User: The target is the CENP-V/GFA domain-containing protein from Actinomycetota.

Target sequence: MTQTGRCLCGEISYEFSGDLIATAVCHCDHCQRQSGAAFSVNLIMHVDQVTVTGPIKTFEDRGEKGDAVYVHRRFCGRCGSPILSELVEPPGLVALKAGTLDDRTVVQPQVQAWCVDKQPWVDLGELHAMERE

Starting minibinder sequence: QELLFKEMIRRRYDFLDFIKAAFKNRVDHNESSEDLTEEYEKFEKEFEKAKEKVEELLDDDDDDFDEEKQEEIFELMDELETVRVPEFLKLANQ

The predicted pose of the binder on its target:
Amino acid sequence: MTQTGRCLCGEISYEFSGDLIATAVCHCDHCQRQSGAAFSVNLIMHVDQVTVTGPIKTFEDRGEKGDAVYVHRRFCGRCGSPILSELVEPPGLVALKAGTLDDRTVVQPQVQAWCVDKQPWVDLGELHAMERE
Amino acid sequence: QELLFKEMIRRRYDFLDFIKAAFKNRVDHNESSEDLTEEYEKFEKEFEKAKEKVEELLDDDDDDFDEEKQEEIFELMDELETVRVPEFLKLANQ
Repeated sequence: MTQTGRCLCGEISYEFSGDLIATAVCHCDHCQRQSGAAFSVNLIMHVDQVTVTGPIKTFEDRGEKGDAVYVHRRFCGRCGSPILSELVEPPGLVALKAGTLDDRTVVQPQVQAWCVDKQPWVDLGELHAMERE
Repeated sequence: QELLFKEMIRRRYDFLDFIKAAFKNRVDHNESSEDLTEEYEKFEKEFEKAKEKVEELLDDDDDDFDEEKQEEIFELMDELETVRVPEFLKLANQ
């Protein structure tokens, strides 16, 4: 079944199909800063499962150590919507930002990662929590 | 270099550990699938084997760069990523 999404202004759209590897919340500092929210919600899949259309832009995120790119953060340059992040290692994996889906009601997180950065007012209940990753 | 290799191994290990947690969640919420539980157990067993090898590598104070040890670890991780993960997902989504 093919699913679709778009940025706020509509200049970037995408479609994807096939099975997700996982759906996860990420509390890390960079996800908070990029999203402007307490966490990101990510659909993890192989890059070959998604086709992006439109003039997407990339921020090369070097992480806390600042030495090498660890994530390519792809977003709409006009409206700012984060669309997906592509992991440098392992290669070929993307984290699609669930907030841009046309049908967001299908999103069911399985795990929350990077809880060391979690805001203290956030409570996702018994969702499996990882301190990092 | 050795630092780059260790960082790559750590990132792939961390991703597989994340996958293990996500798969456990799927198993815990699927009360009737013995096949899914069995496939998760295969994944977990192979993951623990990879974990032991990573820990041995990181605890080894040898000065020698050992490509065979590095390749063995990558082969274990590749098996998890290309065999165990797809087999689990196939069963989980039937």

Expert: All structures and binding outcomes here are computed predictions, and none is a measurement.

User: What does R12H do to the starting binder?

Expert: It causes a large predicted loss. R12, on the binder's first helix, forms a salt bridge with target E89 and lies against target P90. With histidine, the binder has no reliable placement. A shorter, mostly neutral side chain may hold this loop less well, though that is only an inference. The starting design remains the reference.

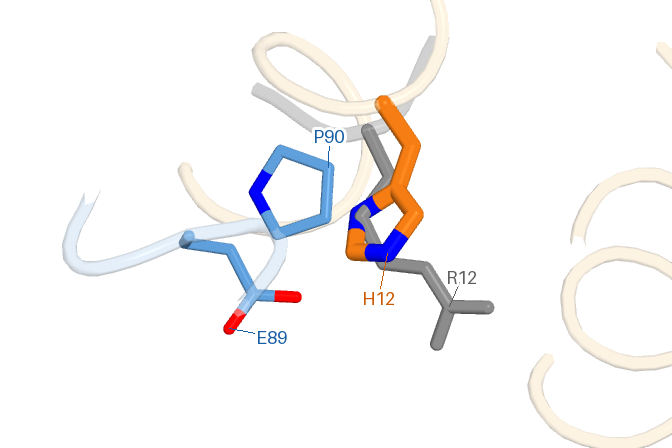
R12H overlaid on the reference pose near target E89 and P90, with the old side chain gray, the new one orange and target residues blue. In every panel, a dashed line is a polar contact in that particular model; the text goes by what most predictions agree on, which may be fewer bonds.

User: What about R26D?

Expert: The predicted loss is large here too. Binder R26, farther along the first helix, rests against target Q110. Aspartate shortens the side chain and reverses its charge, but the modelled complex is too uncertain to show whether either matters.

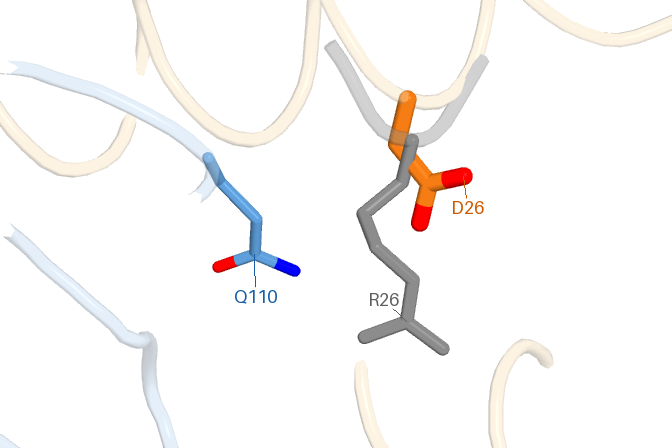
R26D superimposed on the reference pose beside target Q110.

User: How does R12H/F18L fare?

Expert: This variant brings a plain predicted loss. The binder shifts, and H12 trades the salt bridge for hydrogen bonds to the backbone of target E89 and P90, also touching L87. F18 spreads across target A22, A24, I44, V111, M130 and E133, of which leucine keeps only A24 and V111. Binder E7 also nears the like-charged target D67. The setback is milder than with R12H alone, so leucine may partly compensate.

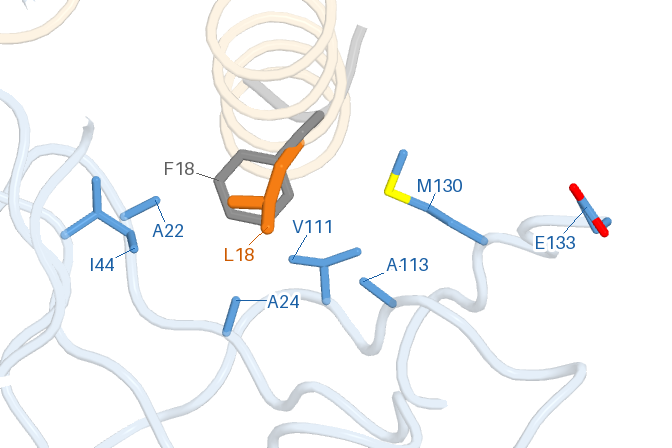
F18L among target A22, A24, I44, V111, M130 and E133.

User: And L89W, on the third helix?

Expert: A large loss is predicted. Binder L89 leans on target I21, a natural pairing of aliphatic side chains. Tryptophan may be too bulky there, although no dependable structure emerges to confirm a clash.

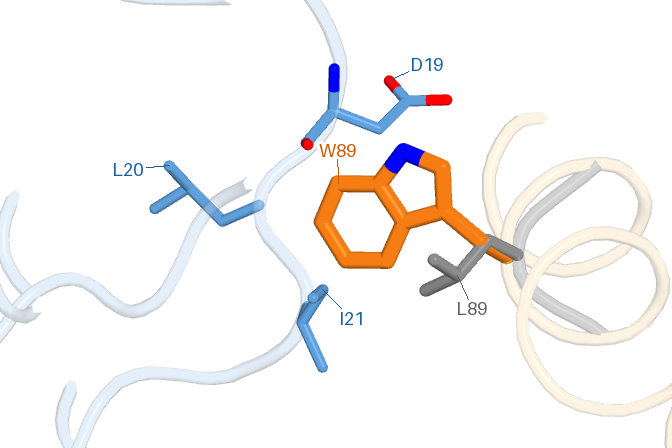
L89W placed on the reference pose near target D19, L20 and I21.

User: What happens with N93Y?

Expert: The result is a large predicted loss. Near the binder's C-terminus, N93 hydrogen-bonds to target D19, and with tyrosine the docking becomes uncertain. A compact amide plausibly suits that carboxylate better than a long aromatic side chain.

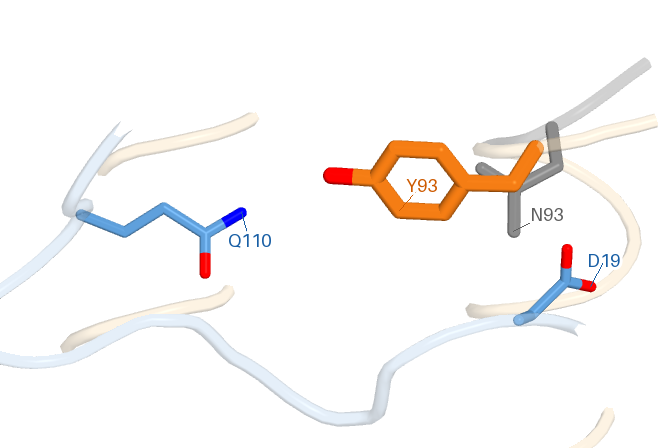
N93Y overlaid on the reference pose with target D19 and Q110.

User: How about E7A/M8F?

Expert: Together they produce a large predicted loss. In the reference's first helix, E7 only grazes target K65, while M8 lies against target E89. The variant removes a charge and brings a rigid ring toward an acidic residue, but its position is unresolved and neither replacement can be singled out.

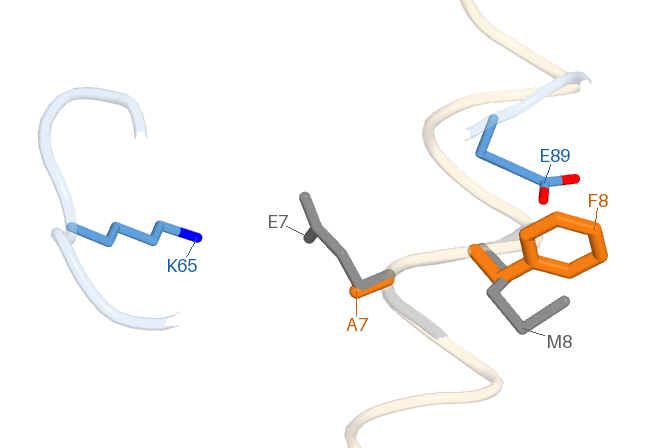
E7A/M8F superimposed on the reference pose near target K65 and E89.

User: What comes of R11A/D17W/F18A?

Expert: Another large predicted loss. Binder R11 contacts target Y70 and E89, D17 contacts M130, and F18 covers the hydrophobic patch around A24 and V111. The alanines strip away much of that contact surface, while tryptophan adds bulk. Any of these changes could explain why no convincing complex forms.

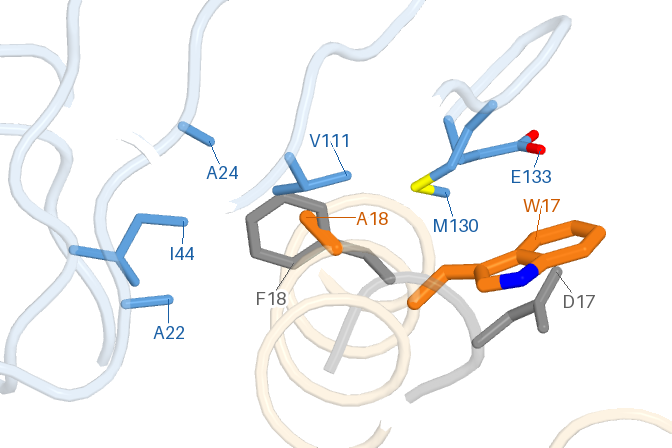
D17W and F18A with target A22, A24, I44, V111, M130 and E133.

User: And M8Q/I19A?

Expert: The prediction is again a large loss, with no trustworthy binding arrangement. Binder M8 sits against target E89, and I19, midway along the same helix, meets target I21. Both positions give up hydrophobic surface, but their effects cannot be separated.

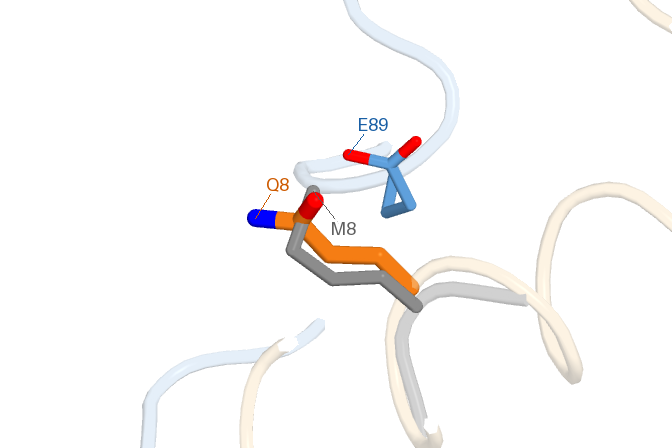
M8Q laid onto the reference pose beside target E89.

User: What does R12M/D17N/I19L give?

Expert: It gives a large predicted loss. Methionine cannot reproduce binder R12's salt bridge to target E89, asparagine removes the charge next to target M130, and leucine alters the branching next to target I21. The binder finds no clear position, leaving the cause open.

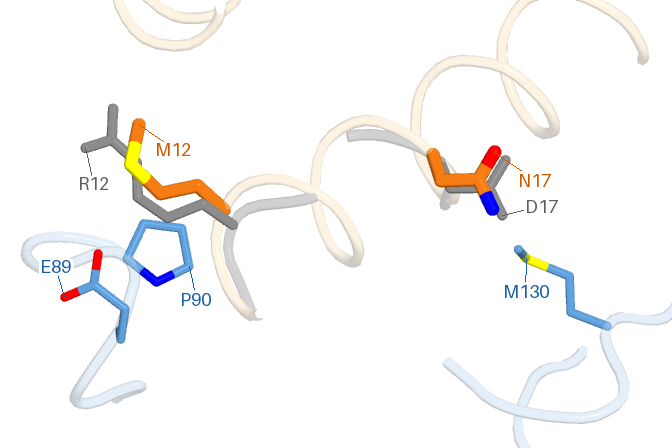
R12M and D17N overlaid on the reference pose near target E89, P90 and M130.

User: What about I19V by itself?

Expert: That yields a plain predicted gain. Valine only brushes target I21, where isoleucine makes fuller contact, but binder F15 now reaches I21. Trimming the side chain while keeping its beta branch may let the neighboring ring settle differently. This variant becomes the reference.

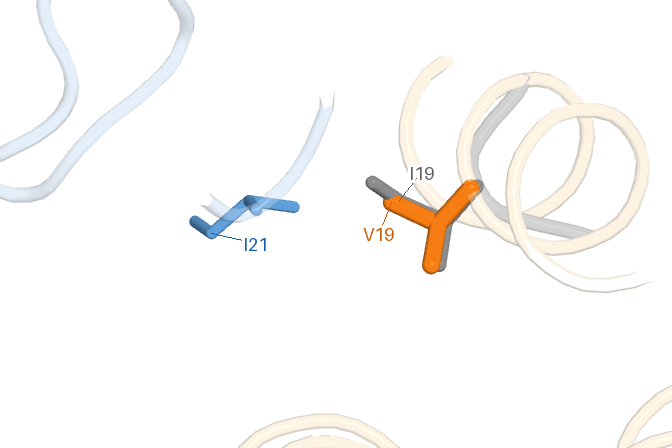
I19V beside target I21.

User: How does D63E compare with that?

Expert: Predicted binding is essentially unchanged. This binder loop position has no lasting contact with the target as either acid. Binder A21 loses touch with target H128, at no evident cost. The replacement is not kept.

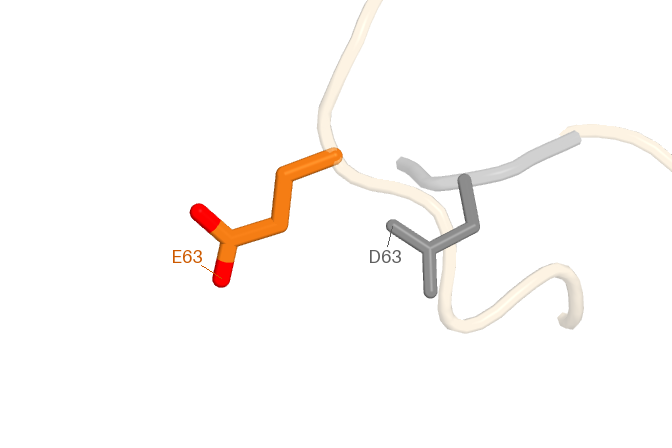
D63E with the old binder laid onto the new pose and no target residue close enough to draw.

User: And D14N?

Expert: There is no appreciable predicted change. Binder D14, on the first helix, sits close to the like-charged target E133. Asparagine keeps the contact without the repulsion, and binder L89 picks up target D19 and L20. The contacts do not explain why this brings no benefit, and D14 stays.

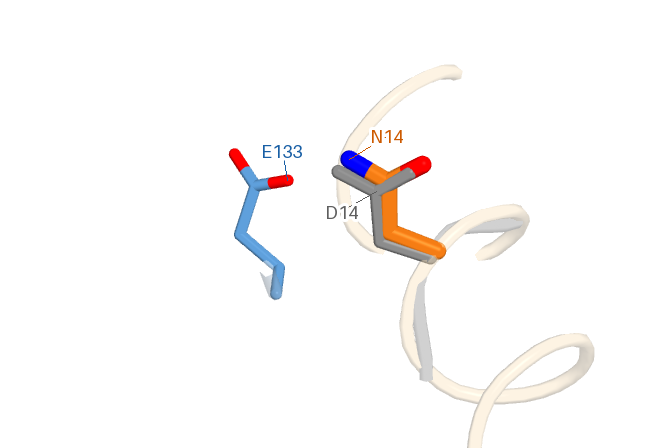
D14N next to target E133.

User: What does F18L do alone?

Expert: It delivers a plain predicted gain. Leucine keeps target A24, V111 and M130 while giving up target A22 and I44, and binder A21 now meets V111. A smaller hydrophobic side chain may seat the helix better on this patch, despite touching less of it. F18L joins I19V in the reference.

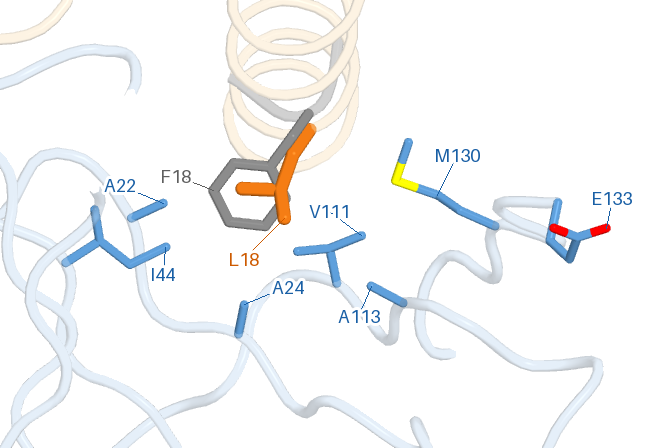
F18L against target A24, V111 and M130, with A22 and I44 also shown.

User: How does R12H/F23L perform?

Expert: It suffers a large predicted loss. The binder moves, and H12 exchanges contact with target E89 for L87, while hydrogen-bonding to the backbone of P90. Binder R11 also leaves E89, and F15 slides from target I21 and P90 toward I44 and L87. Binder position 23 skims I21 as either residue. Losing hold of E89 is a plausible cause, but neither replacement is isolated here.

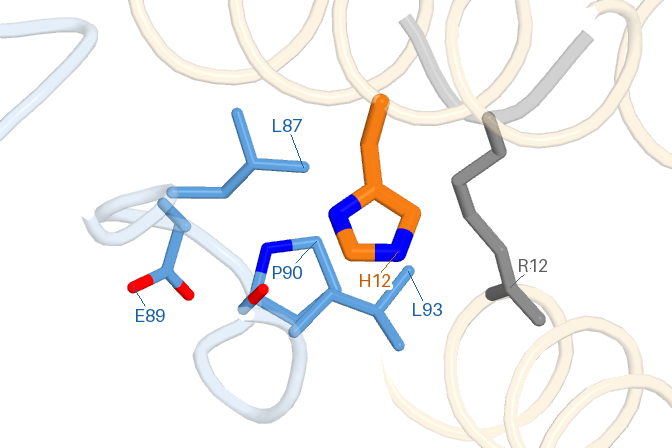
R12H among target L87, E89, P90 and L93.

User: And R12Q?

Expert: The predicted outcome is about level. In this reference, R12 rests on target E89 and P90 without a salt bridge. Glutamine keeps those contacts and hydrogen-bonds to E89, suggesting that a positive charge is dispensable here if a polar contact takes its place. R12 is retained.

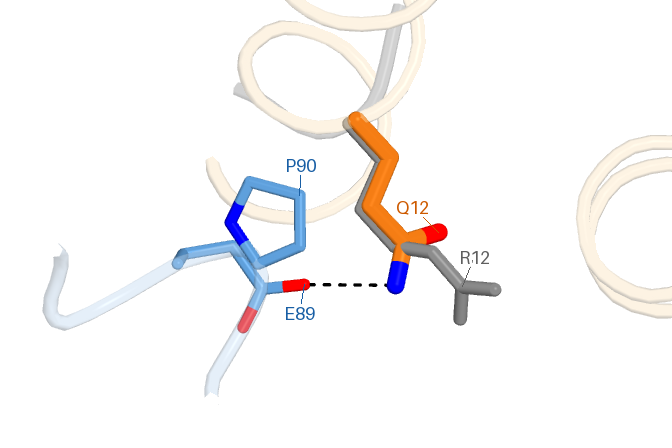
R12Q beside target E89 and P90.

User: What about M8Q/F15L/N93D?

Expert: A large predicted loss follows, and the binder's placement becomes unreliable. M8 gives way to a polar residue beside target E89. F15 loses the ring that lies against target I21, P90 and L93, and N93 becomes an acid where it faced the acidic target D19. Reduced packing and charge repulsion are both plausible, but the blame cannot be assigned.

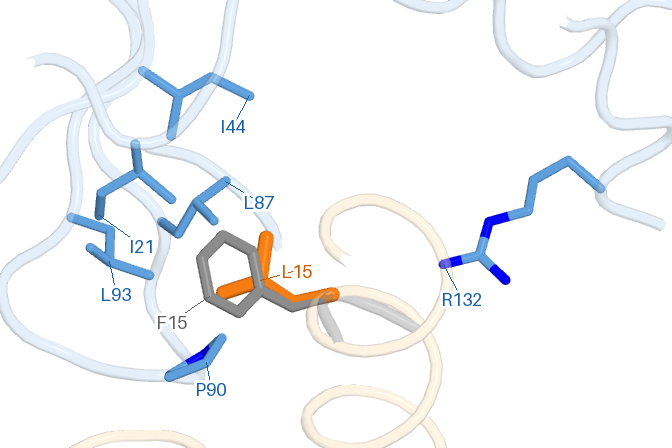
F15L overlaid on the reference pose among target I21, I44, L87, P90 and L93.

User: What is the effect of M8R/F23Y?

Expert: The pair makes a plain predicted gain. R8 adds a salt bridge to target E89, which methionine only touches. Where F23 grazes target I21, tyrosine hydrogen-bonds to its backbone, as the added hydroxyl allows. Binder F15 gains target I44 and L18 gains E133, while binder L89 and N93 lose packing with I21 and D19, respectively. Either new polar interaction could help, and both replacements enter the reference.

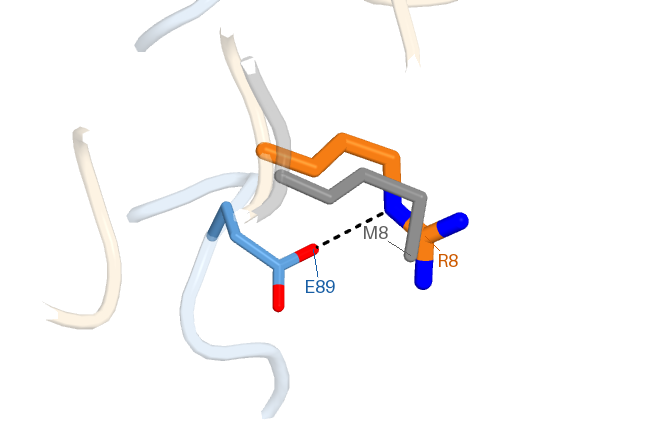
M8R beside target E89.

User: And D14N/R26D/E81L?

Expert: This combination also earns a plain predicted gain. N14 replaces the repulsion with target E133 by a hydrogen bond, and D26 hydrogen-bonds to target Q110. On the third helix, L81 presses against target P90, which glutamate hardly reaches, and binder V85 gains target I21. F15 swaps I21 for target L87.

On earlier references, D14N alone is neutral and R26D alone is a large predicted loss, so context appears to matter, and no single replacement can take the credit. All three carry forward.

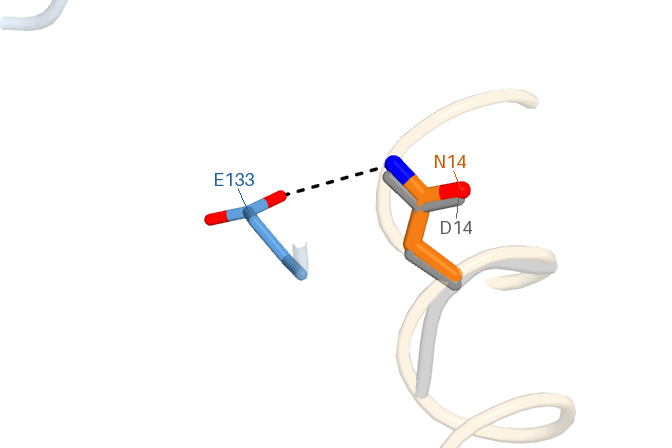
D14N with target E133.

User: What does R12H/V54A do?

Expert: It leaves predicted binding about the same. H12 stays against target E89 and P90, with a hydrogen bond to E89 replacing the salt bridge. Position 54, on the binder's second helix, has no persistent target contact either way. Binder V19 gains target I21, while N14 loses its hydrogen bond to E133. Histidine may be tolerated now because R8 also holds E89, though that is untested. The reference stands.

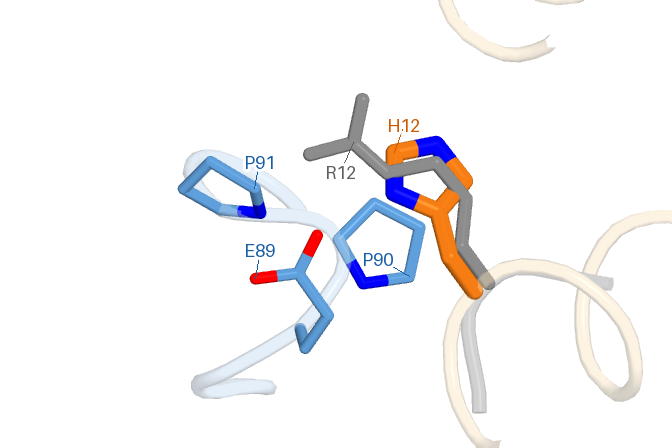
R12H near target E89, P90 and P91.

User: Which design comes out best overall?

Expert: It carries M8R/D14N/F18L/I19V/F23Y/R26D/E81L, with a confidently modelled interface and a large predicted gain over the start.

Final sequence: QELLFKERIRRRYNFLDLVKAAYKNDVDHNESSEDLTEEYEKFEKEFEKAKEKVEELLDDDDDDFDEEKQEEIFELMDELLTVRVPEFLKLANQ

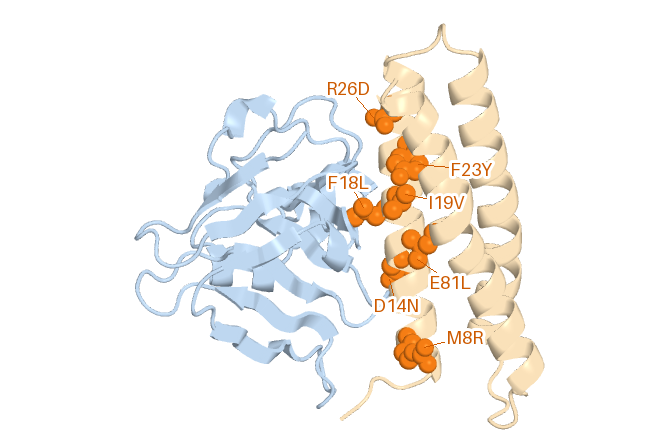
The final complex, with the target pale blue, the binder pale orange and side chains that differ from the start as orange spheres.

User: What does this target want from a binder?

Expert: The predictions favor a first helix with a hydrophobic center and polar contacts on either side. Binder F15 covers target I44, L87, P90 and L93, while L18 meets A24, V111 and M130. Single replacements support leucine over phenylalanine at 18 and valine over isoleucine at 19, so more bulk is not automatically useful.

Target E89 is best served by arginine or hydrogen-bonding partners, supplied by binder R8, R11 and R12. Position 12 accepts glutamine or histidine in some backgrounds. The favored combinations also put a neutral amide at 14 for target E133, tyrosine at 23 for the I21 backbone and aspartate at 26 for Q110. On the third helix, L81 and V85 offer aliphatic surfaces to target P90 and I21, and N93 hydrogen-bonds to D19.

The predictions argue against tryptophan at binder position 89, tyrosine at 93, and R12H or R26D without the other supporting replacements. Shrinking F15 or cutting position 18 or 19 to alanine also looks risky, although that evidence comes only from combined replacements.